Shaping a nanobody against a bacterial nuclease

A tryptophan sits on a strand of the target, a putative bacterial pre-16S rRNA nuclease. That strand offers a binder both backbone hydrogen bonds and greasy side chains, with a helix alongside.

The target sequence: MRLLGLDYGTRRIGVAVSDELAITAQSLCVIVRKTTAADLDKIAGIARERGVSAIVIGYPRRLDGTEGVECERVMRFAGCLESRCGLPVIVWDERFTTRDAEALLLEADMSRKKRKKVIDRVAAALILQGYMDSIKDTPTASRTGDEDS

The starting nanobody: QVQLQESGGGLVQAGGSLRLSCAASGRTSSIFAMGWFRQAPGKEREFVATVVVSSDYPVYADFVKGRFTLSRDNAKNMVYLQMNSLKPEDTAVYYCGAAGPGMALRSAEGYDYWGQGTQVTVSS

Predicted starting complex, target first:
Amino acid sequence: MRLLGLDYGTRRIGVAVSDELAITAQSLCVIVRKTTAADLDKIAGIARERGVSAIVIGYPRRLDGTEGVECERVMRFAGCLESRCGLPVIVWDERFTTRDAEALLLEADMSRKKRKKVIDRVAAALILQGYMDSIKDTPTASRTGDEDS
Amino acid sequence: QVQLQESGGGLVQAGGSLRLSCAASGRTSSIFAMGWFRQAPGKEREFVATVVVSSDYPVYADFVKGRFTLSRDNAKNMVYLQMNSLKPEDTAVYYCGAAGPGMALRSAEGYDYWGQGTQVTVSS
């Protein structure tokens, strides 16, 4: 089960991919945005090439007075993405991604400016990793190898 | 912990209207999205509509075709589903769901909290 993660920005879309077991996310590339149709075609191509089974897109919670506009754009793009790729699309609240990463970088005694640069470069991977960690934390009851396998 | 309580179901003639309500209580600040799903006898639970609470941006299933409108009252932690031009095919138990840090656009994935459901019956 391989997943694709997206950081949908105004000029760029960050792309990350998981391993086949959806345990670890890694940054893959950055798409320089053009038209919505062209952007969707690029993502659909990557999803097909990598054999992904679902797409995770970040929902931006830290935007200033334009939060409604940027959030609406993310939701519209997610809908188009679902239709174009024929894959499930998960919308993920970025608060649970950026906050964890920033806490770790504070422990490493990084300046505020350096922390922002690191987070911006890996945002898609952090979004995807946040989602993957969350589904591990809500296991189905006792169907696992506890009893047998 | 979030608790959800639906209300507003009932019996209505085809072409009629109903307004469903869902009240959220408990740790409501953790809610990312609230939505409506429905389940007819012998069928799987089906997505109807959802809204991301921070942006008030609704997403609807294709079958809605403008007949239903989802709205919110932030002060009361309420979500409403105004259902117009009802058809017998709309007969189902309607469930309110709430999603934590993320949700799938048009499925129940990511919805961790559910109400008990409210019956909607549309007679021909």
């Amino acid at each position: 089960m391989r997943l694709l993660g997206l950081d949908y920005g105004t000029r760029r879309i960050g792309v990350a991919v998981s391993d086949e077991l959806a345990i670890t996310a890694q940054s893959l590339c950055v798409i320089v945005r053009k038209t919505t149709a062209a952007d969707l075609d690029k993502i659909a191509g990557i999803a097909r090439e990598r054999g992904v089974s679902a797409i995770v897109i970040g929902y931006p919670r830290r935007l200033d007075g334009t939060e409604g506009v940027e959030c609406e754009r993310v939701m519209r793009f997610a809908g188009c993405l679902e239709s174009r790729c024929g894959l499930p699309v998960i919308v993920w609240d970025e608060r649970f991604t950026t906050r964890d990463a920033e806490a770790l970088l504070l422990e490493a005694d990084m300046s505020r400016k350096k922390r922002k640069k690191v987070i911006d470069r890996v945002a898609a991977a952090l979004i995807l990793q946040g989602y993957m960690d969350s589904i591990k934390d809500t296991p189905t009851a006792s169907r696992t190898g506890d009893e047998d396998s | 912990q979030v608790q959800l309580q639906e209300s507003g179901g009932g019996l209505v003639q085809a072409g009629g209207s109903l307004r469903l309500s869902c009240a959220a209580s408990g740790r409501t600040s953790s809610i990312f999205a609230m939505g409506w799903f429905r389940q007819a006898p012998g069928k799987e639970r089906e997505f109807v509509a959802t809204v991301v609470v921070s942006s008030d941006y609704p997403v609807y299933a294709d079958f809605v075709k403008g007949r239903f409108t989802l709205s919110r009252d932030n002060a009361k932690n309420m979500v409403y589903l105004q259902m117009n031009s009802l058809k017998p095919e709309d007969t189902a138990v309607y469930y309110c769901g709430a999603a934590g840090p993320g949700m799938a656009l048009r499925s129940a994935e990511g919805y961790d909290y559910w109400g008990q459901g409210t019956q909607v019956t549309v007679s021909s």

Residues are numbered sequentially along each chain, without an antibody numbering scheme. Nothing here was tested at the bench: structures and effects on binding all come from a model.

The nanobody's CDR3 follows the strand, with the backbones of P101, M103 and L105 hydrogen bonding to the target's D93, V91 and V89. P101 also rests against that tryptophan, W92. F32 in CDR1 lies on the target's Y59, V91 and D93, while CDR2 reaches Y59 and the helix. Each trial mutates the working design, the best so far.

The first trial pairs S55D in CDR2 with L105M in CDR3, and the predicted effect is lower affinity. D55 keeps serine's hydrogen bond to the target's Y59. M105 keeps leucine's contacts and adds the target's M75, and the binder's D112 gains a salt bridge to R143. These contacts don't explain the loss, and neither mutation is kept.

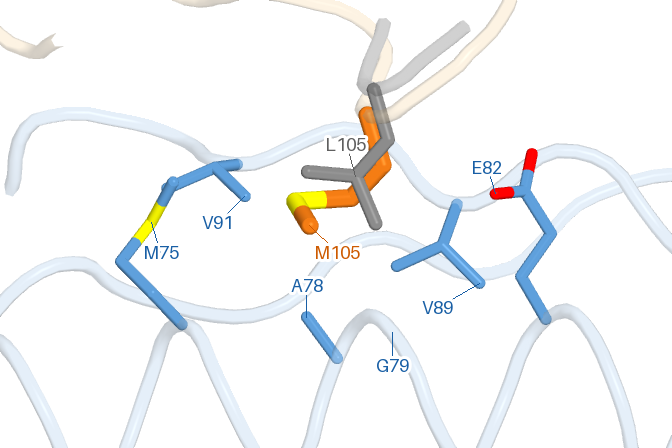
L105M among the target's M75, A78, V89 and V91, with the old side chain gray, the new one orange and target residues blue. Dashes in these pictures mark polar contacts in a single prediction; the text follows the consensus of the predictions, so the two can differ.

When S55G and G102A are introduced, the modelled complex is tighter. G55 gives up the hydrogen bond to the target's Y59. In CDR3, G102 only grazed the target, whereas alanine's methyl group nestles against W92 and Y131. Filling that aromatic nook is a plausible reason, though the mutations arrive together. Both join the working design.

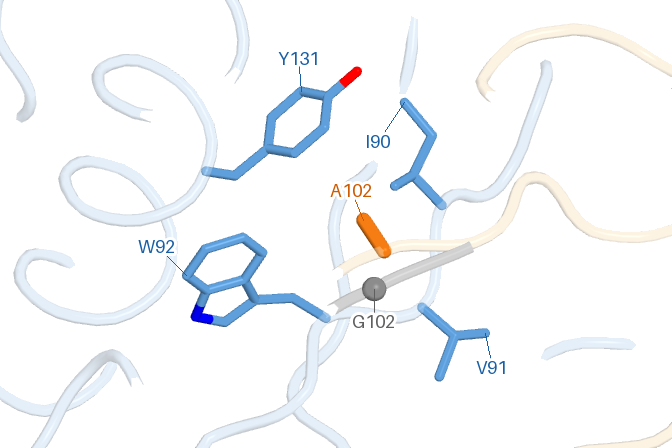
G102A beside the target's W92 and Y131.

With F32Y and G100D, the complex is predicted to weaken greatly. F32 lay on the target's Y59, V91 and D93, and G100 in CDR3 made no lasting contact. The variant cannot be placed reliably, so its contacts are unknown. A new hydroxyl or negative charge near the target's D93 might be to blame. Both are dropped.

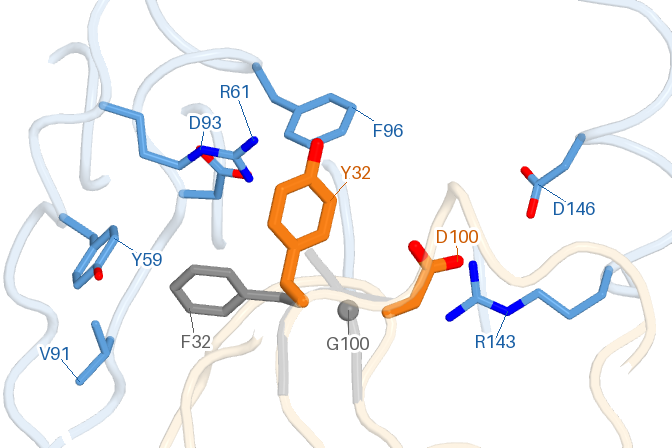
F32Y and G100D laid onto the earlier design's pose, near the target's Y59, V91, D93 and F96.

Relative to the working design, M103F makes the predicted interaction stronger. Like methionine, F103 lies on the target's V91 and bonds to its backbone, but the ring also reaches M75. A broad, rigid side chain seems to suit this greasy patch between strand and helix. F103 is carried forward.

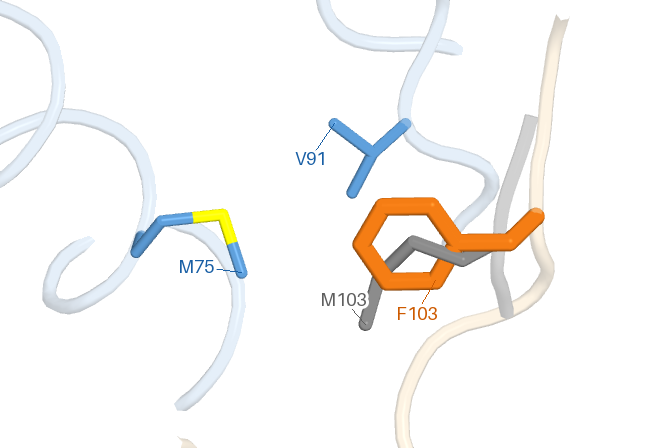
M103F with the target's M75 and V91.

When A104T and Y113R enter CDR3, computed binding improves. T104 only brushes the target's P88, V89 and I90, much as alanine brushed the latter two, and position 113 has no lasting contact either way. Threonine favors strand conformations, which may help, but the contacts leave the gain unexplained. Both are kept.

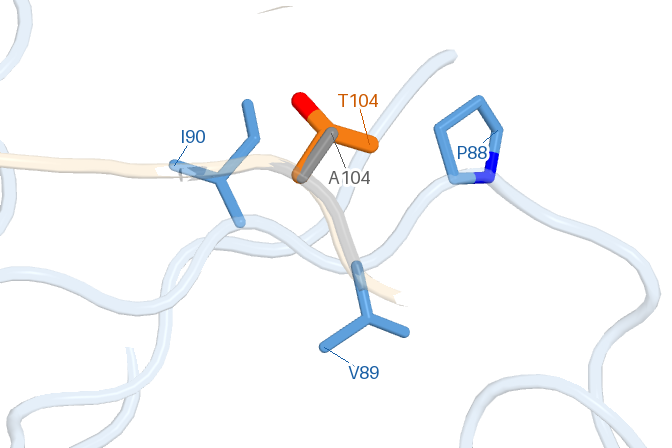
A104T near the target's P88, V89 and I90.

The variant with S29G and L105M, modelled with the target, seems no different as a binder. In CDR1, G29 loses a faint touch on the target's R95. M105 trades the target's E82 for M75 and V91, and the binder's V52 also meets M75. Methionine looks tolerable here, which casts suspicion on S55D in the first trial, although the background has changed. The working design stands.

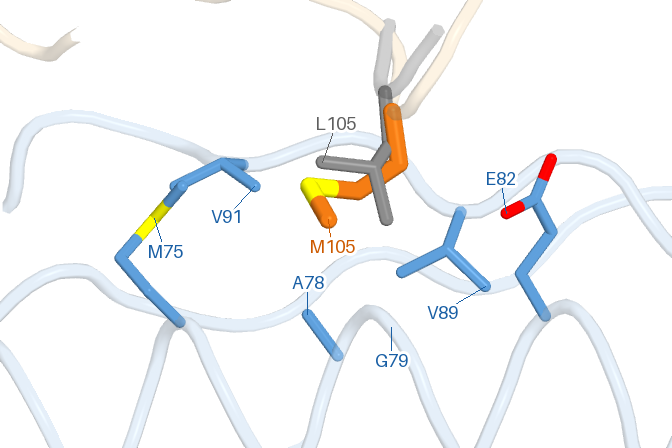
L105M with the target's M75, A78, E82, V89 and V91.

Y57D in CDR2 and R106H in CDR3 are together predicted to be affinity-neutral. The shorter D57 still meets the target's E72 but loses M75. H106 lies against E82 and hydrogen bonds to it, where arginine by now makes only glancing contact. A loss and a gain may cancel, or both may matter little. Neither is adopted.

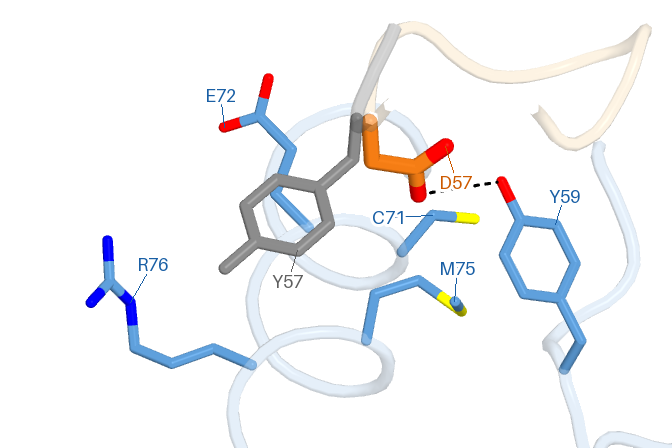
Y57D near the target's E72, M75 and R76.

When S29W is introduced, the modelled complex is about as tight as before. The pose shifts, yet tryptophan only skims the target's R95, as serine did. A large ring probably gains little with so little surface in reach. S29 stays.

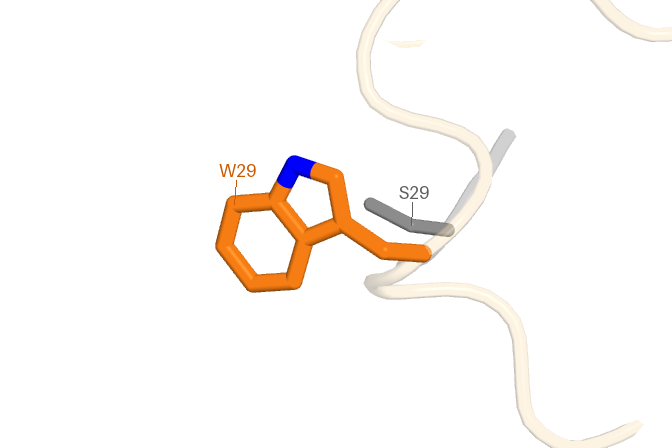
S29W, with no target residue close enough to be drawn.

With Y57F and P101I, the complex is expected to hold as before. F57 keeps the target's E72 and M75 and adds R76. I101 reproduces proline's packing on W92 and F96 and its backbone bond to D93, so either nonpolar side chain seems to fit. Neither is kept.

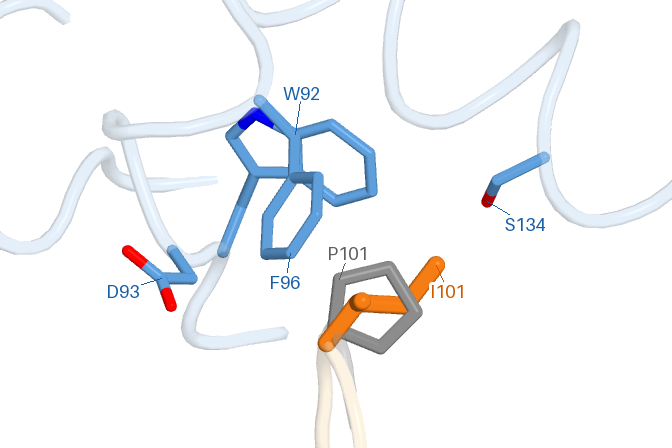
P101I with the target's W92, D93 and F96.

Against the working design, Y57H and L105T make the predicted interaction weaker. H57 loses the target's M75. T105 makes hydrogen bonds to E82 and the V89 backbone, but gives up leucine's packing on A78, E82 and V89. Since D57 also lost M75 without evident cost, the likelier cause is a small polar residue in leucine's greasy spot. Both are discarded.

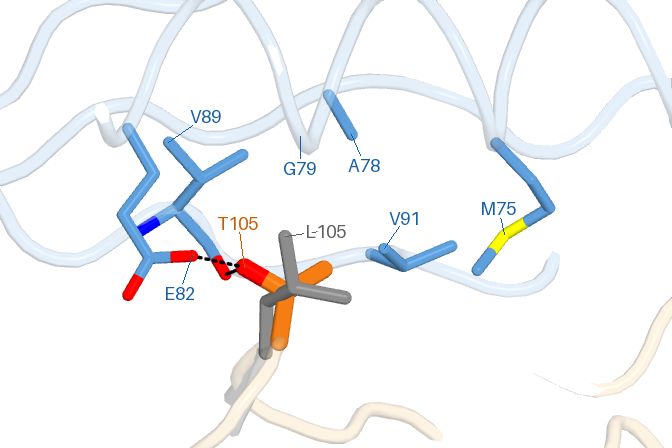
L105T among the target's A78, E82 and V89.

When F32A and R106K are introduced, predicted binding holds steady. A32 retains only the target's D93, losing Y59, V91 and W92, and K106 is as marginal to E82 as arginine. New contacts may compensate: the binder's I31 backbone bonds to R95, and its V52 meets M75. The working design is unchanged.

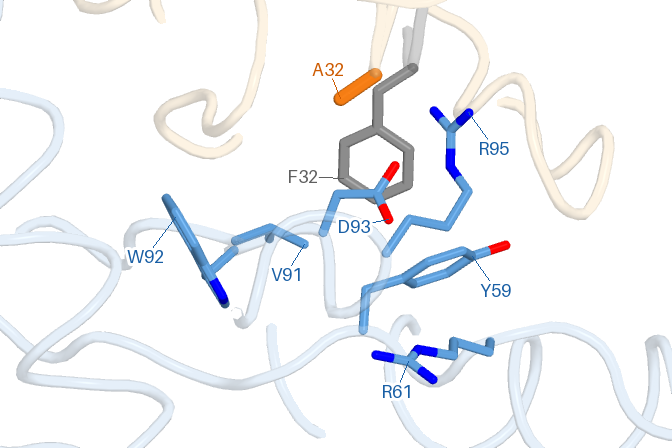
F32A near the target's Y59, V91, W92 and D93.

The Y57F variant, modelled on its own, appears to bind no differently. Both rings lie on the target's E72 and M75, suggesting that the hydroxyl contributes little. Y57 stays.

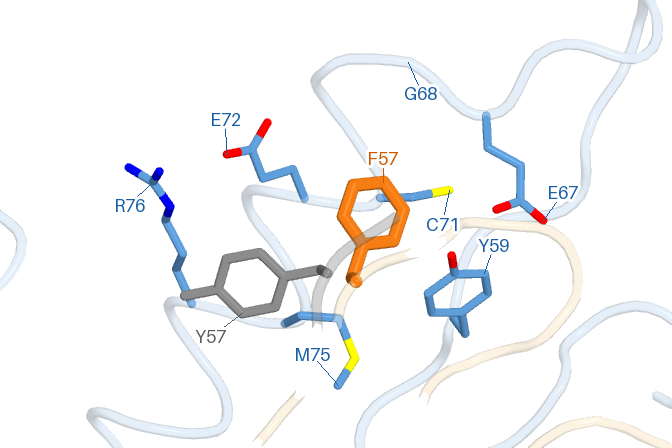
Y57F beside the target's E72 and M75.

The CDR2 pair S54V and G55S is computed to be affinity-neutral. V54 cannot make serine's hydrogen bond to the target's E67, both new residues merely graze Y59, and the binder's Y57 slips off M75. Restoring S55 at no evident cost hints that G102A drove the second trial's gain. Neither is adopted.

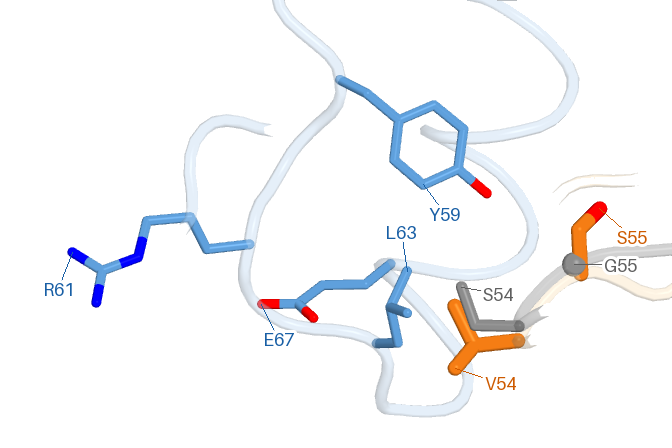
S54V and G55S near the target's Y59 and E67.

When A102L and T104L are introduced, the modelled complex is much weaker. L102 adds the target's I90 to alanine's W92 and Y131, and L104 presses on I90, which threonine only brushed. More contact need not mean a better fit: the leucines may crowd the strand pairing. Both are dropped.

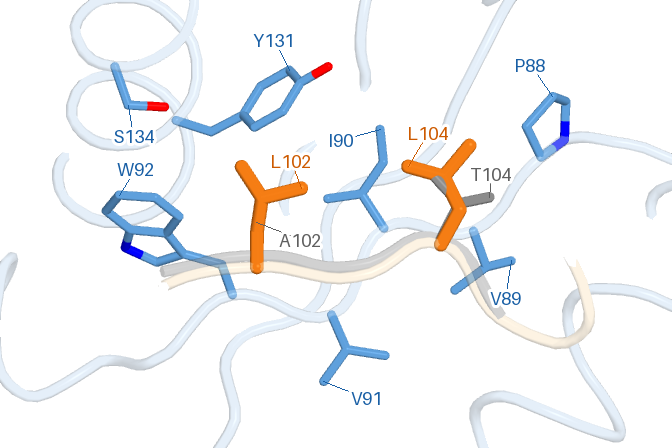
A102L and T104L with the target's I90, W92 and Y131.

Owing to F32L and V52Y, the complex is predicted to weaken sharply. Both original residues lay on the target's Y59, and no dependable pose emerges for the variant. Since alanine was tolerated at 32, the bulky tyrosine in CDR2 is the more natural suspect, though it is never tested alone. Neither is kept.

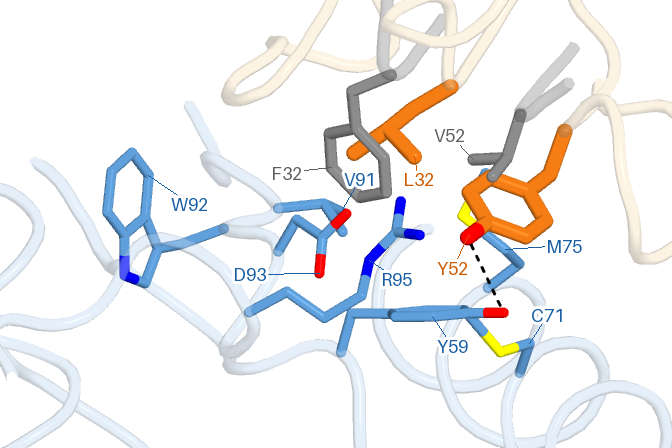
F32L and V52Y near the target's Y59, M75 and V91.

T104I makes the computed interaction neither stronger nor weaker than the working design's. Isoleucine settles on the target's I90, as leucine did. That tolerance for a larger residue points toward A102L as the trouble in the double leucine variant, though the two isomers differ in shape. T104 stays.

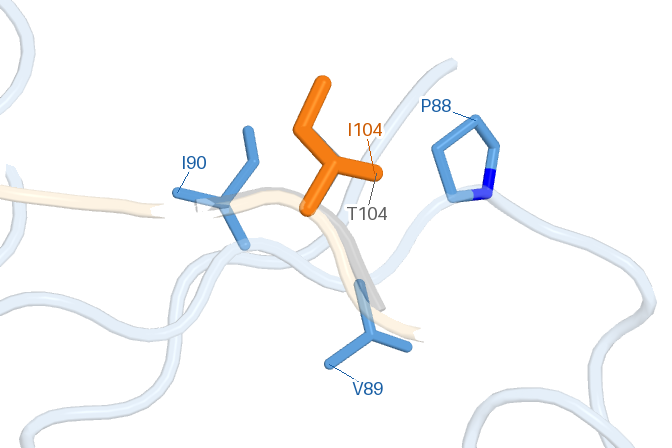
T104I beside the target's P88, V89 and I90.

When Y57R is introduced, expected binding stays level. Arginine replaces ring packing with a salt bridge to the target's E72, but also comes near the positive R76. Attraction and repulsion may offset each other. Y57 is retained.

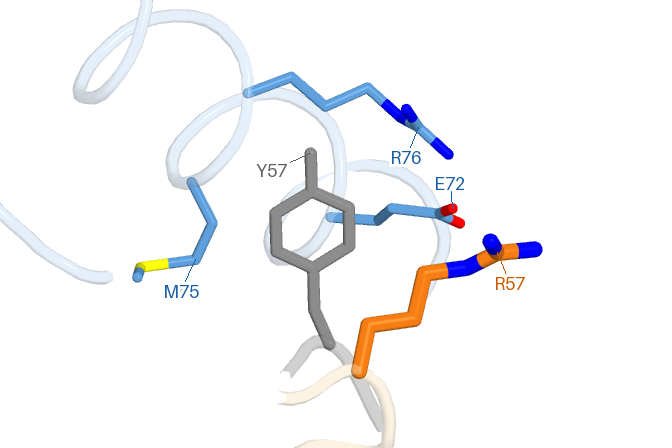
Y57R with the target's E72, M75 and R76.

The S54K variant, in the model, seems to bind about as well. Lysine loses serine's hydrogen bond and only skims the target's E67 despite their opposite charges, while the binder's V53 backbone gains a bond to R61. The exchange brings no clear benefit, and S54 stays.

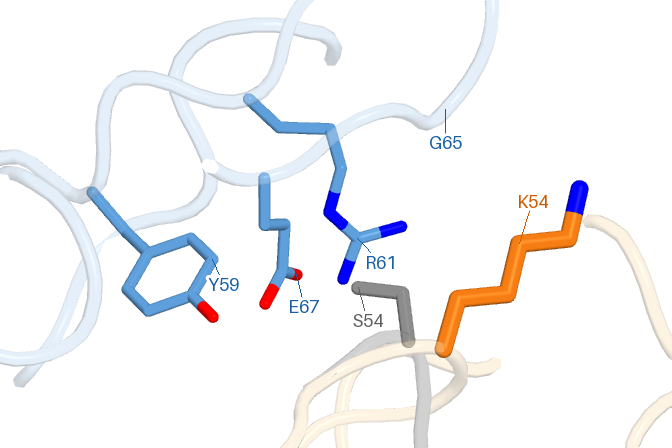
S54K near the target's R61 and E67.

The best design overall carries S55G, G102A, M103F, A104T and Y113R. It is predicted to bind far better than the start, with a confidently modelled interface.

Its sequence: QVQLQESGGGLVQAGGSLRLSCAASGRTSSIFAMGWFRQAPGKEREFVATVVVSGDYPVYADFVKGRFTLSRDNAKNMVYLQMNSLKPEDTAVYYCGAAGPAFTLRSAEGYDRWGQGTQVTVSS

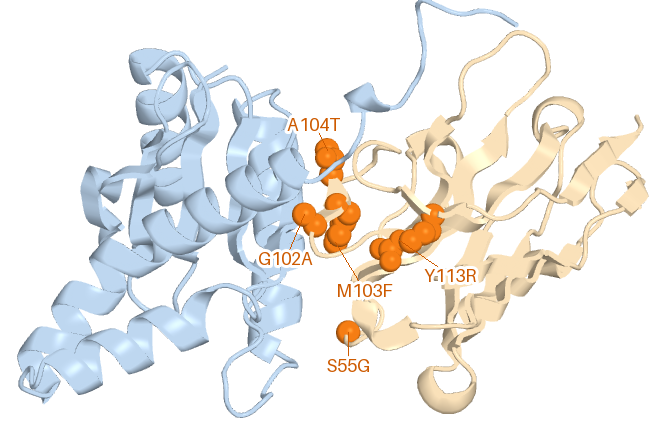
The final complex, with the target pale blue, the binder pale orange and side chains that differ from the start as orange spheres.

The predictions favor a CDR3 whose backbone at 101, 103 and 105 pairs with the target's D93, V91 and V89, with nonpolar side chains sized to their surroundings. That means proline or isoleucine at 101 against W92 and F96, and a small alanine at 102 against W92 and Y131. Phenylalanine at 103, spanning M75 and V91, is the one gain isolated to a single mutation. Position 105 suits leucine, or perhaps methionine, over A78 and V89, and 104 accepts threonine or isoleucine.

Outside CDR3, F32 and V52 cover the target's Y59, though alanine can stand in at 32. Binder positions 29, 54, 57 and 106 appear permissive, and new polar contacts there bring no clear predicted gain. The changes to avoid are bulk at 102 or 52, a small polar residue at 105, aspartate at 55, and F32Y with G100D, bearing in mind that each warning comes from a pair of mutations.